Fitting a minibinder to a CGCGG family protein from Natrinema

A binder at this site has to deal with different kinds of chemistry at once: a loop crowded with charged residues, and strands that mix small polar side chains with hydrophobic ones. The target is a CGCGG family rSAM-modified RiPP protein from Natrinema, possibly just one domain of it, and the binder is a 79-residue miniprotein. Nothing here was measured; all structures and binding effects are computational predictions.

Target sequence: MTDDSGAESATRREHDASWSANLEGPEHAMDRDLIVEQSKDAIAQTAAGYHVNLVTHGDHGHPETYLWDELEAAFDDVRLEYVDRCGCGGHVTRVHVGGD

Starting binder: SYEAYRLYREYLRRIERIAREDGGVRLRSRFEPGRRRVVEFRVVATEESYDEIDDLLAELHREMEKVPGWDVIAMVREN

Modelled complex:
Amino acid sequence: MTDDSGAESATRREHDASWSANLEGPEHAMDRDLIVEQSKDAIAQTAAGYHVNLVTHGDHGHPETYLWDELEAAFDDVRLEYVDRCGCGGHVTRVHVGGD
Amino acid sequence: SYEAYRLYREYLRRIERIAREDGGVRLRSRFEPGRRRVVEFRVVATEESYDEIDDLLAELHREMEKVPGWDVIAMVREN
């Protein structure tokens, strides 16, 4: 078993409540694939019945163009919605994790 | 809403206290009562302060869910 995944987690803790994941750092500006991988990790760390707000770097445009299909393919039981632009300039996708 | 503002003020104060005691912590925040009705926190934490801040933001998310019509975007990352 090696170290953390190559995409690195957006959080070092599992979340038993709704939360927000920061995917708009400098490393995200340069690497759209990193956003996709860390979004999947963030969803996986979100307890069923809660949501995570994925705040994605604005340089990659609206996340529905590159992210949403990937997330729906990876997870059977999620519902996505676009919330708004964050005051920080990123795009906010809210992912509701189902299951119960 | 008065409750959203009260929660914003409470958590802002608590995080600012951590930032005063830990010079590596940086905080940006926003309270938007108009059209958007959102509380925003963006925190860069040190290894020492990350868990405490993450707990505070999780707590804020839980409290804000009880405030109809308001959103919260509150996130922490490690320095």

Mutations are always in the binder, and the residues they contact belong to the target. Each mutant is built from and compared with the template, meaning the best design so far.

The first mutant is D55Y/A58D/H61Y, all in the binder's second helix. Asp55 forms a salt bridge with target Arg13, Ala58 has no lasting contact, and His61 rests against target Ser18 and Trp19 while hydrogen bonding to Ser20. The modelled interface improves greatly, and this becomes the template. Tyr55 lies against Arg13, while Asp58 takes up a salt bridge to it, hydrogen bonds to His15 and touches Ala17. Tyr61 keeps the histidine's contacts and adds a hydrogen bond to Asn53. Fuller coverage of the loop and adjoining strands probably outweighs a few lost hydrogen bonds and the repulsion between Asp58 and target Asp16, though no single mutation can be credited.

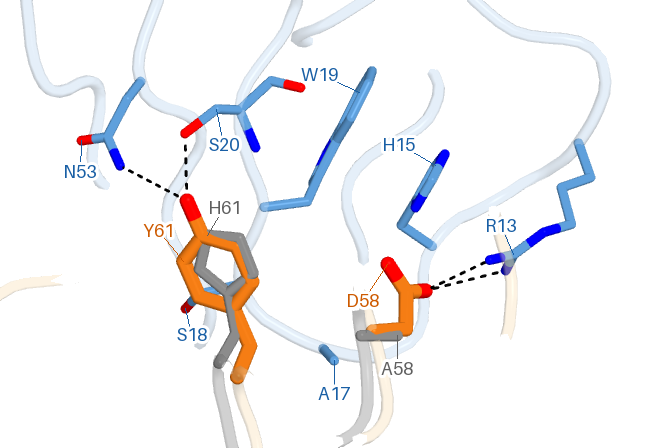
H61Y and A58D with target Arg13, His15, Ser20 and Asn53, showing old side chains in gray, new ones in orange and target residues in blue. These views use one predicted model apiece and draw its polar contacts as dashes; the text goes by what most predictions agree on, which may be fewer bonds.

In R36E/Y50V/M75F, the binder's loop residue Arg36 grazes target residues 84 to 87, helical Tyr50 leans on Arg12, and Met75 in the third strand covers Ser20, Asn22 and Val55. The combination is predicted to impair binding severely. No reliable complex emerges, so the cause is open, although a glutamate near target Asp84 could be repelled.

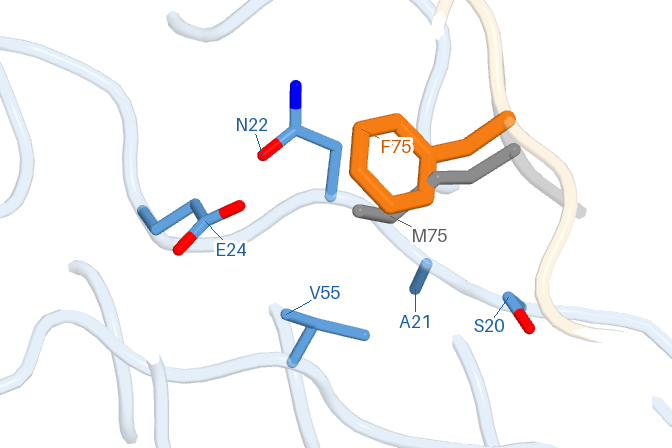
M75F beside target Ser20, Asn22 and Val55.

E47D/V72G shortens the binder's Glu47, a loop residue that only brushes target Arg12, and Val72, whose backbone hydrogen bonds to target Asn53. The modelled interface deteriorates sharply, leaving no dependable placement. Glycine can still make backbone hydrogen bonds, but its flexibility may loosen the third strand.

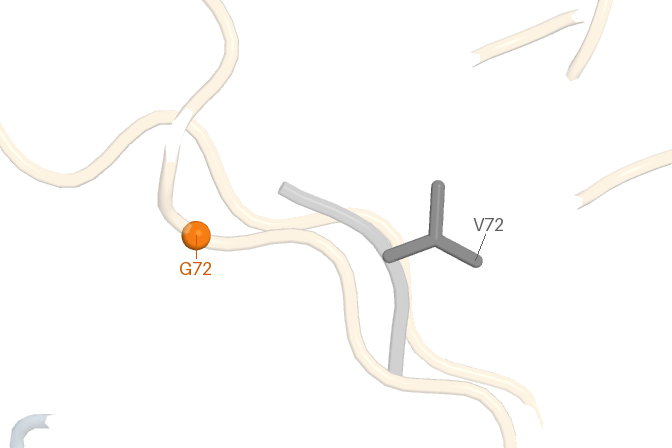
V72G laid onto the earlier design's pose, with no target residue close enough to draw.

R30K/R42Q changes the binder's first and second strands, where Arg30 skims target Gly87 and Arg42 sits against Cys88. This pair is predicted to improve binding and joins the template. Lys30 has no persistent contact, Gln42 stays against Cys88, and binder Glu40 now also touches Cys86. Smaller side chains may let this edge settle closer, but the contacts offer only a thin explanation.

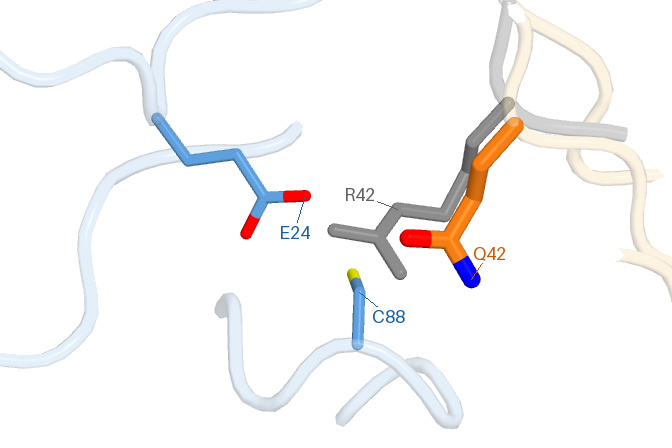
R42Q with target Glu24 and Cys88.

E40F/Y55D replaces the binder's Glu40, which touches target Cys86 and hydrogen bonds to the Gly87 backbone, and Tyr55, which lies along Arg13. Here the modelled interface deteriorates badly. Phe40 contacts Cys86 and Cys88 but cannot make the hydrogen bond, and binder Gln42 trades Cys88 for Glu24. Asp55 regains its original salt bridge, which apparently does not make up for the lost hydrogen bond, the lost ring, or both.

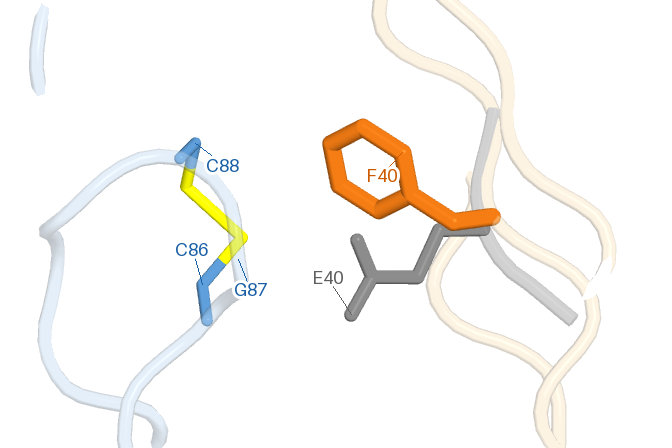
E40F among target Cys86, Gly87 and Cys88.

Y55R/M75F alters the binder's tyrosine against target Arg13 and its methionine over Ser20, Asn22 and Val55. The pair is predicted to impair binding greatly. Arg55 finds no stable partner, binder Asp58 lets go of His15, and Asp54 loses its backbone hydrogen bond to Arg13. Repulsion between the arginines could be unsettling the loop. Phe75 keeps the methionine's neighbors, so its share is unclear.

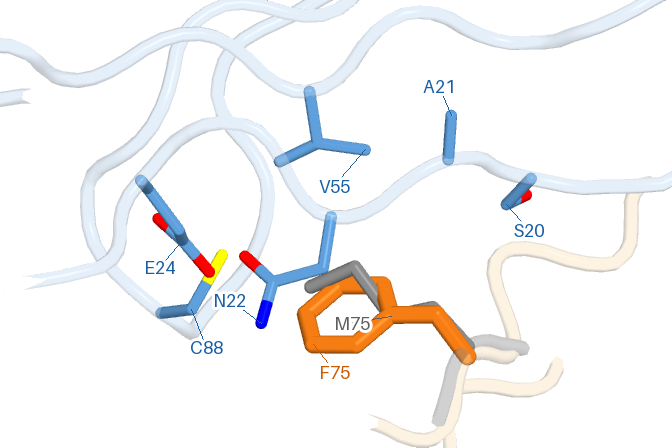
M75F near target Ser20, Asn22, Val55 and Cys88.

D58N/D71H removes two binder carboxylates: Asp58, which engages target Arg13, His15 and Ala17, and Asp71 in the third strand, which pairs with Arg94. The modelled interface deteriorates drastically, and the binder's position becomes uncertain. Neither replacement can form a salt bridge with arginine, so charge anchors at opposite ends of the site are probably lost together.

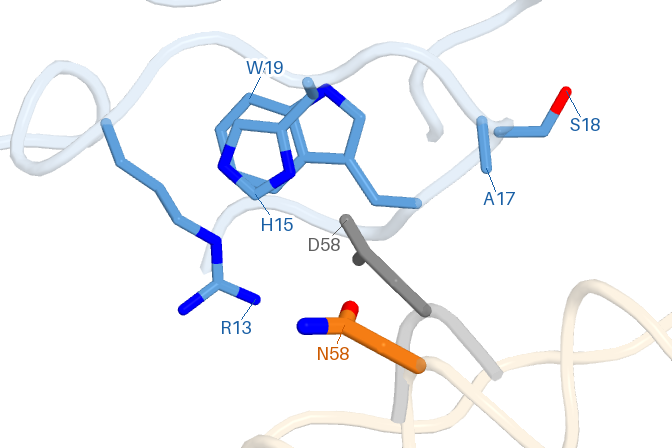
D58N with target Arg13, His15 and Ala17.

With Y61M/R77Q, the binder gives up Tyr61, which touches target Ser18 and Trp19 and hydrogen bonds to Ser20 and Asn53, and Arg77, which rests on Asn22. The modelled interface deteriorates. Met61 preserves the packing but neither hydrogen bond. Gln77 now hydrogen bonds to Asn22, and polar contacts appear elsewhere, yet these seem a poor exchange for the tyrosine's hydroxyl.

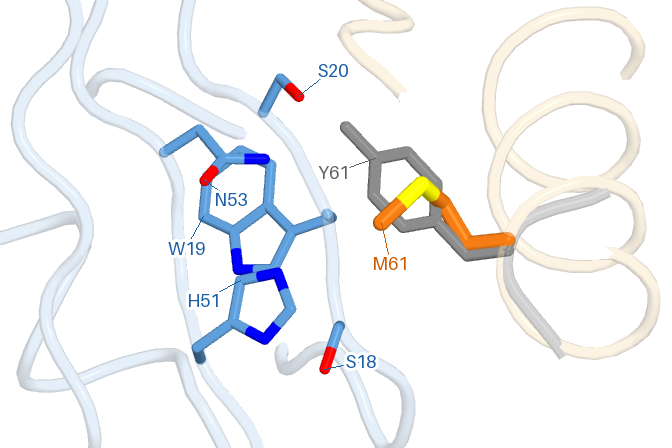
Y61M beside target Ser18, Trp19, Ser20 and Asn53.

Y55D/D71H exchanges the binder's ring on target Arg13 and its carboxylate at Arg94. These mutations are predicted to impair binding heavily. Asp55 forms a salt bridge with Arg13, while His71 keeps only a hydrogen bond to Arg94, probably a weaker link than the charge pair. Since binder Asp54 and Asp58 already serve Arg13, another acid may also add more crowding of charge than attraction.

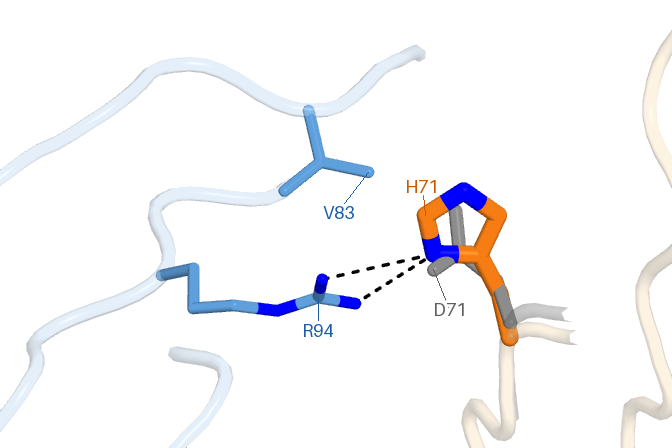
D71H with target Val83 and Arg94.

Next comes R36E/D51Q/Y61W. In the current template, Arg36 pairs with target Asp84 and hydrogen bonds to the Arg85 backbone, Asp51 pairs with Arg12, and Tyr61 reaches Ser20 and Asn53. The modelled interface deteriorates steeply, with no convincing binding geometry. A reversed charge, a neutralized charge and a larger ring without a hydroxyl are all plausible causes.

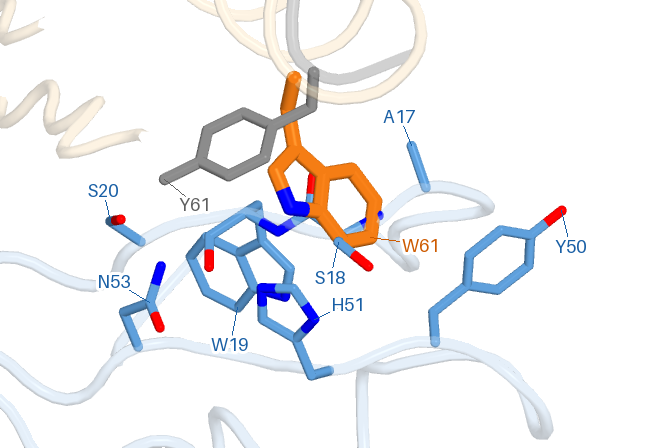
Y61W laid onto the earlier design's pose, near target Trp19, Ser20 and Asn53.

Q42M/D54Y/A74S changes the binder's Gln42 against target Cys88, Asp54, which holds Arg13 by a salt bridge and a backbone hydrogen bond, and Ala74, which lightly touches Ser20. The mutant is predicted to impair binding severely, and its docking cannot be trusted. Replacing the compact acid at 54 with a bulky neutral ring is a reasonable suspect, though it is not tested alone.

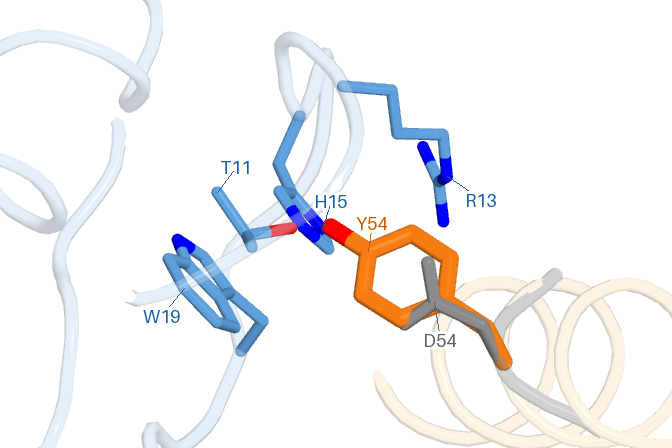
D54Y laid onto the earlier design's pose, by target Thr11, Arg13 and His15.

R36Y/D51Y/I73E affects the binder's salt bridges to target Asp84 and Arg12, along with Ile73, a third-strand residue nestled against Asn53 and Val92. The modelled interface deteriorates greatly, and no credible arrangement remains. Besides removing those charge pairs, the mutations would put a carboxylate against valine, where shedding its water is likely to be costly.

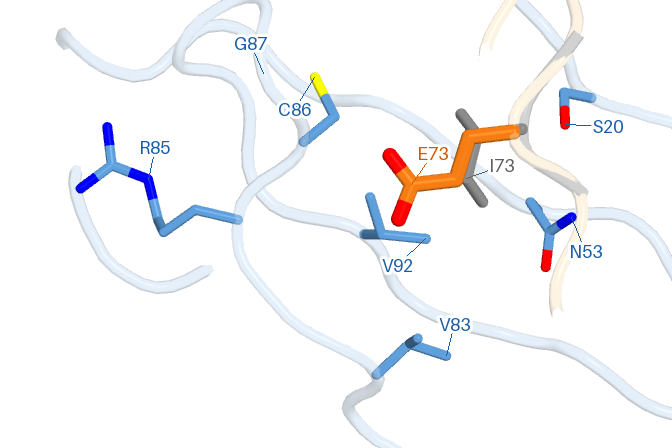
I73E laid onto the earlier design's pose, near target Asn53 and Val92.

Q42R/W70F/M75F involves the binder's Gln42 at target Cys88, the loop residue Trp70, which has no regular target contact, and Met75 over Ser20, Asn22 and Val55. Together they are predicted to impair binding strongly. The new residues have the same partners as the old, so the contacts do not explain the loss. Side-chain shape or the binder's own packing may be responsible.

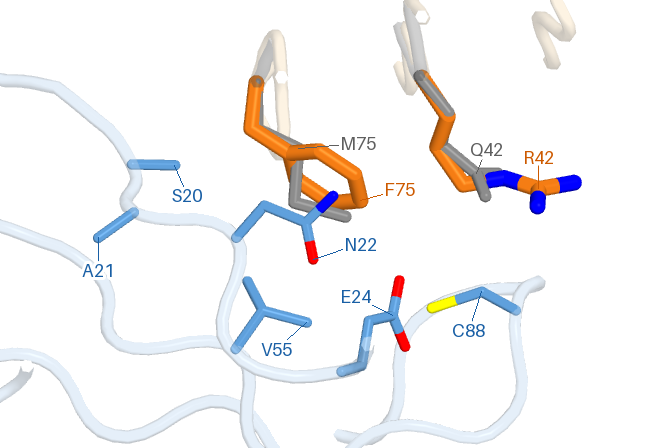
M75F and Q42R with target Ser20, Asn22, Glu24, Val55 and Cys88.

In R36P/R62K/R77A, three binder arginines change: Arg36 at target Asp84 and Arg85, Arg62 against Ala17, and Arg77 against Asn22. This is predicted to impair binding. Lys62 keeps Ala17 and adds a salt bridge to Asp16, and Ala77 still touches Asn22, but Pro36 loses hold of the target. That missing anchor is the most visible explanation.

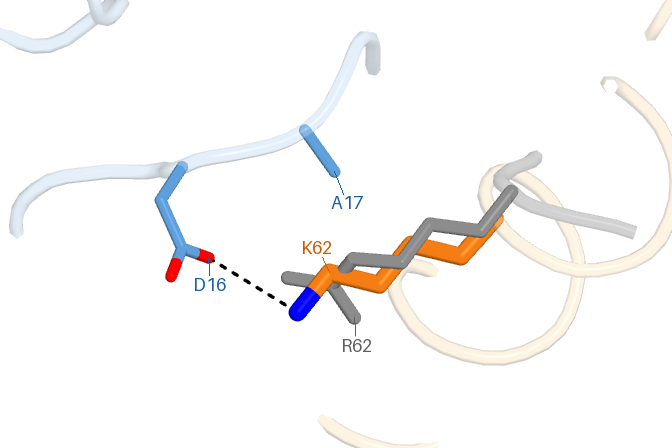
R62K next to target Asp16 and Ala17.

E40D/Y50M/E78R changes the binder's Glu40 at target Cys86 and Gly87, plus Tyr50 and the third strand's Glu78, which contact Arg12 by packing and charge respectively. The modelled interface deteriorates sharply. Asp40 seems too short to keep the hydrogen bond, Met50 loses contact, and Arg78 pairs with target Asp4 instead. The new salt bridge apparently cannot compensate for the weaker hold on Arg12 and Gly87.

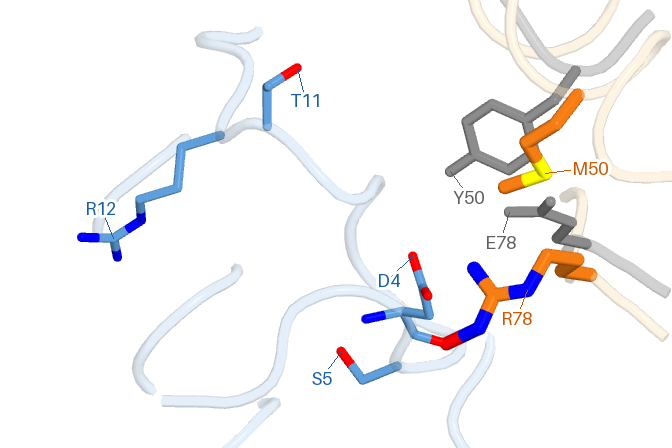
E78R and Y50M with target Asp4, Thr11 and Arg12.

Y50I/V72L swaps the binder's tyrosine against target Arg12 and the valine whose backbone bonds to Asn53. The swaps are predicted to impair binding. Ile50 no longer holds Arg12, and Leu72 only grazes Ser20 and Asn53, without the hydrogen bond. A flat ring probably suits arginine better, and valine's preference for strands may help position the backbone.

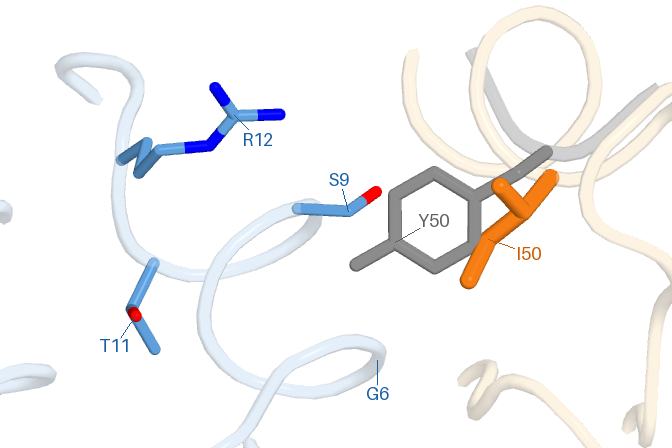
Y50I near target Thr11 and Arg12.

R62K/M75F replaces the binder's Arg62 on target Ala17 and Met75 on Ser20, Asn22 and Val55. The modelled interface deteriorates greatly. Lys62 again pairs with Asp16 and Phe75 additionally reaches Cys88, while binder Glu40 loses Cys86. R62K appeared earlier in a less damaging combination, so suspicion falls on the rigid phenyl ring, which may fit this surface less well than flexible methionine.

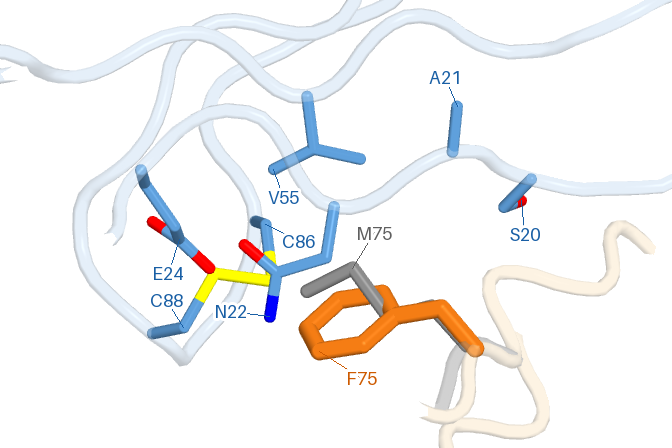
M75F with target Ser20, Asn22, Val55, Cys86 and Cys88.

D51R/D71R/M75F reverses the binder charges paired with target Arg12 and Arg94 and changes the methionine over Val55. The mutant is predicted to impair binding drastically, and no well-defined complex results. Setting arginine against arginine at both places is a likely cause, whatever Phe75 contributes.

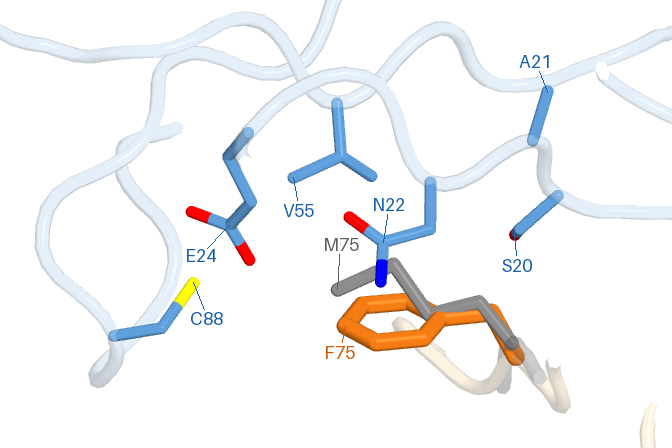
M75F beside target Ser20, Asn22, Glu24 and Val55.

The best design overall carries R30K/R42Q/D55Y/A58D/H61Y. It is predicted to improve binding greatly over the start, and its interface is modelled with confidence.

Final binder: SYEAYRLYREYLRRIERIAREDGGVRLRSKFEPGRRRVVEFQVVATEESYDEIDYLLDELYREMEKVPGWDVIAMVREN

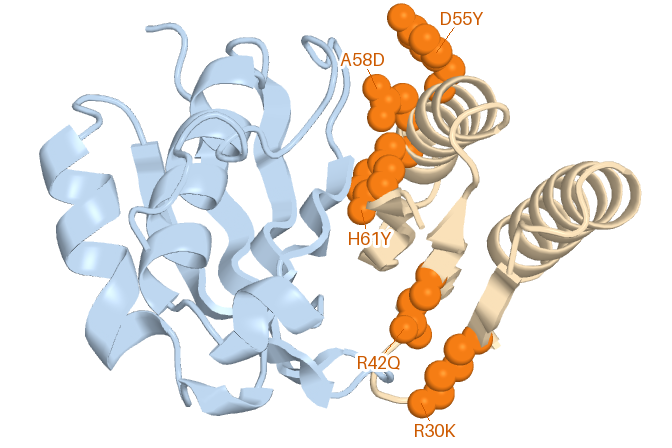
The final complex, with the target in pale blue, the binder in pale orange and side chains that differ from the start as orange spheres.

Because mutations came in groups, each positional preference is an inference. The predictions favor meeting the target's arginines with acids: binder Asp51 and Glu78 at Arg12, Asp54 and Asp58 at Arg13, and Asp71 at Arg94. Tyrosines at binder positions 50 and 55 add flat surfaces against Arg12 and Arg13, while Tyr61 combines packing with hydrogen bonds to target Ser20 and Asn53.

Along the binder's third strand, the predictions favor Val72 for its backbone bond, hydrophobic Ile73 against target Val92, and flexible Met75 over Val55. Near the target's cysteines, they favor binder Arg36 for Asp84, Glu40 for its reach to the Gly87 backbone, and neutral Gln42 at Cys88. They disfavor neutralizing or reversing the paired charges, replacing the interface tyrosines, and putting phenylalanine at 75, even when the change brings a new contact.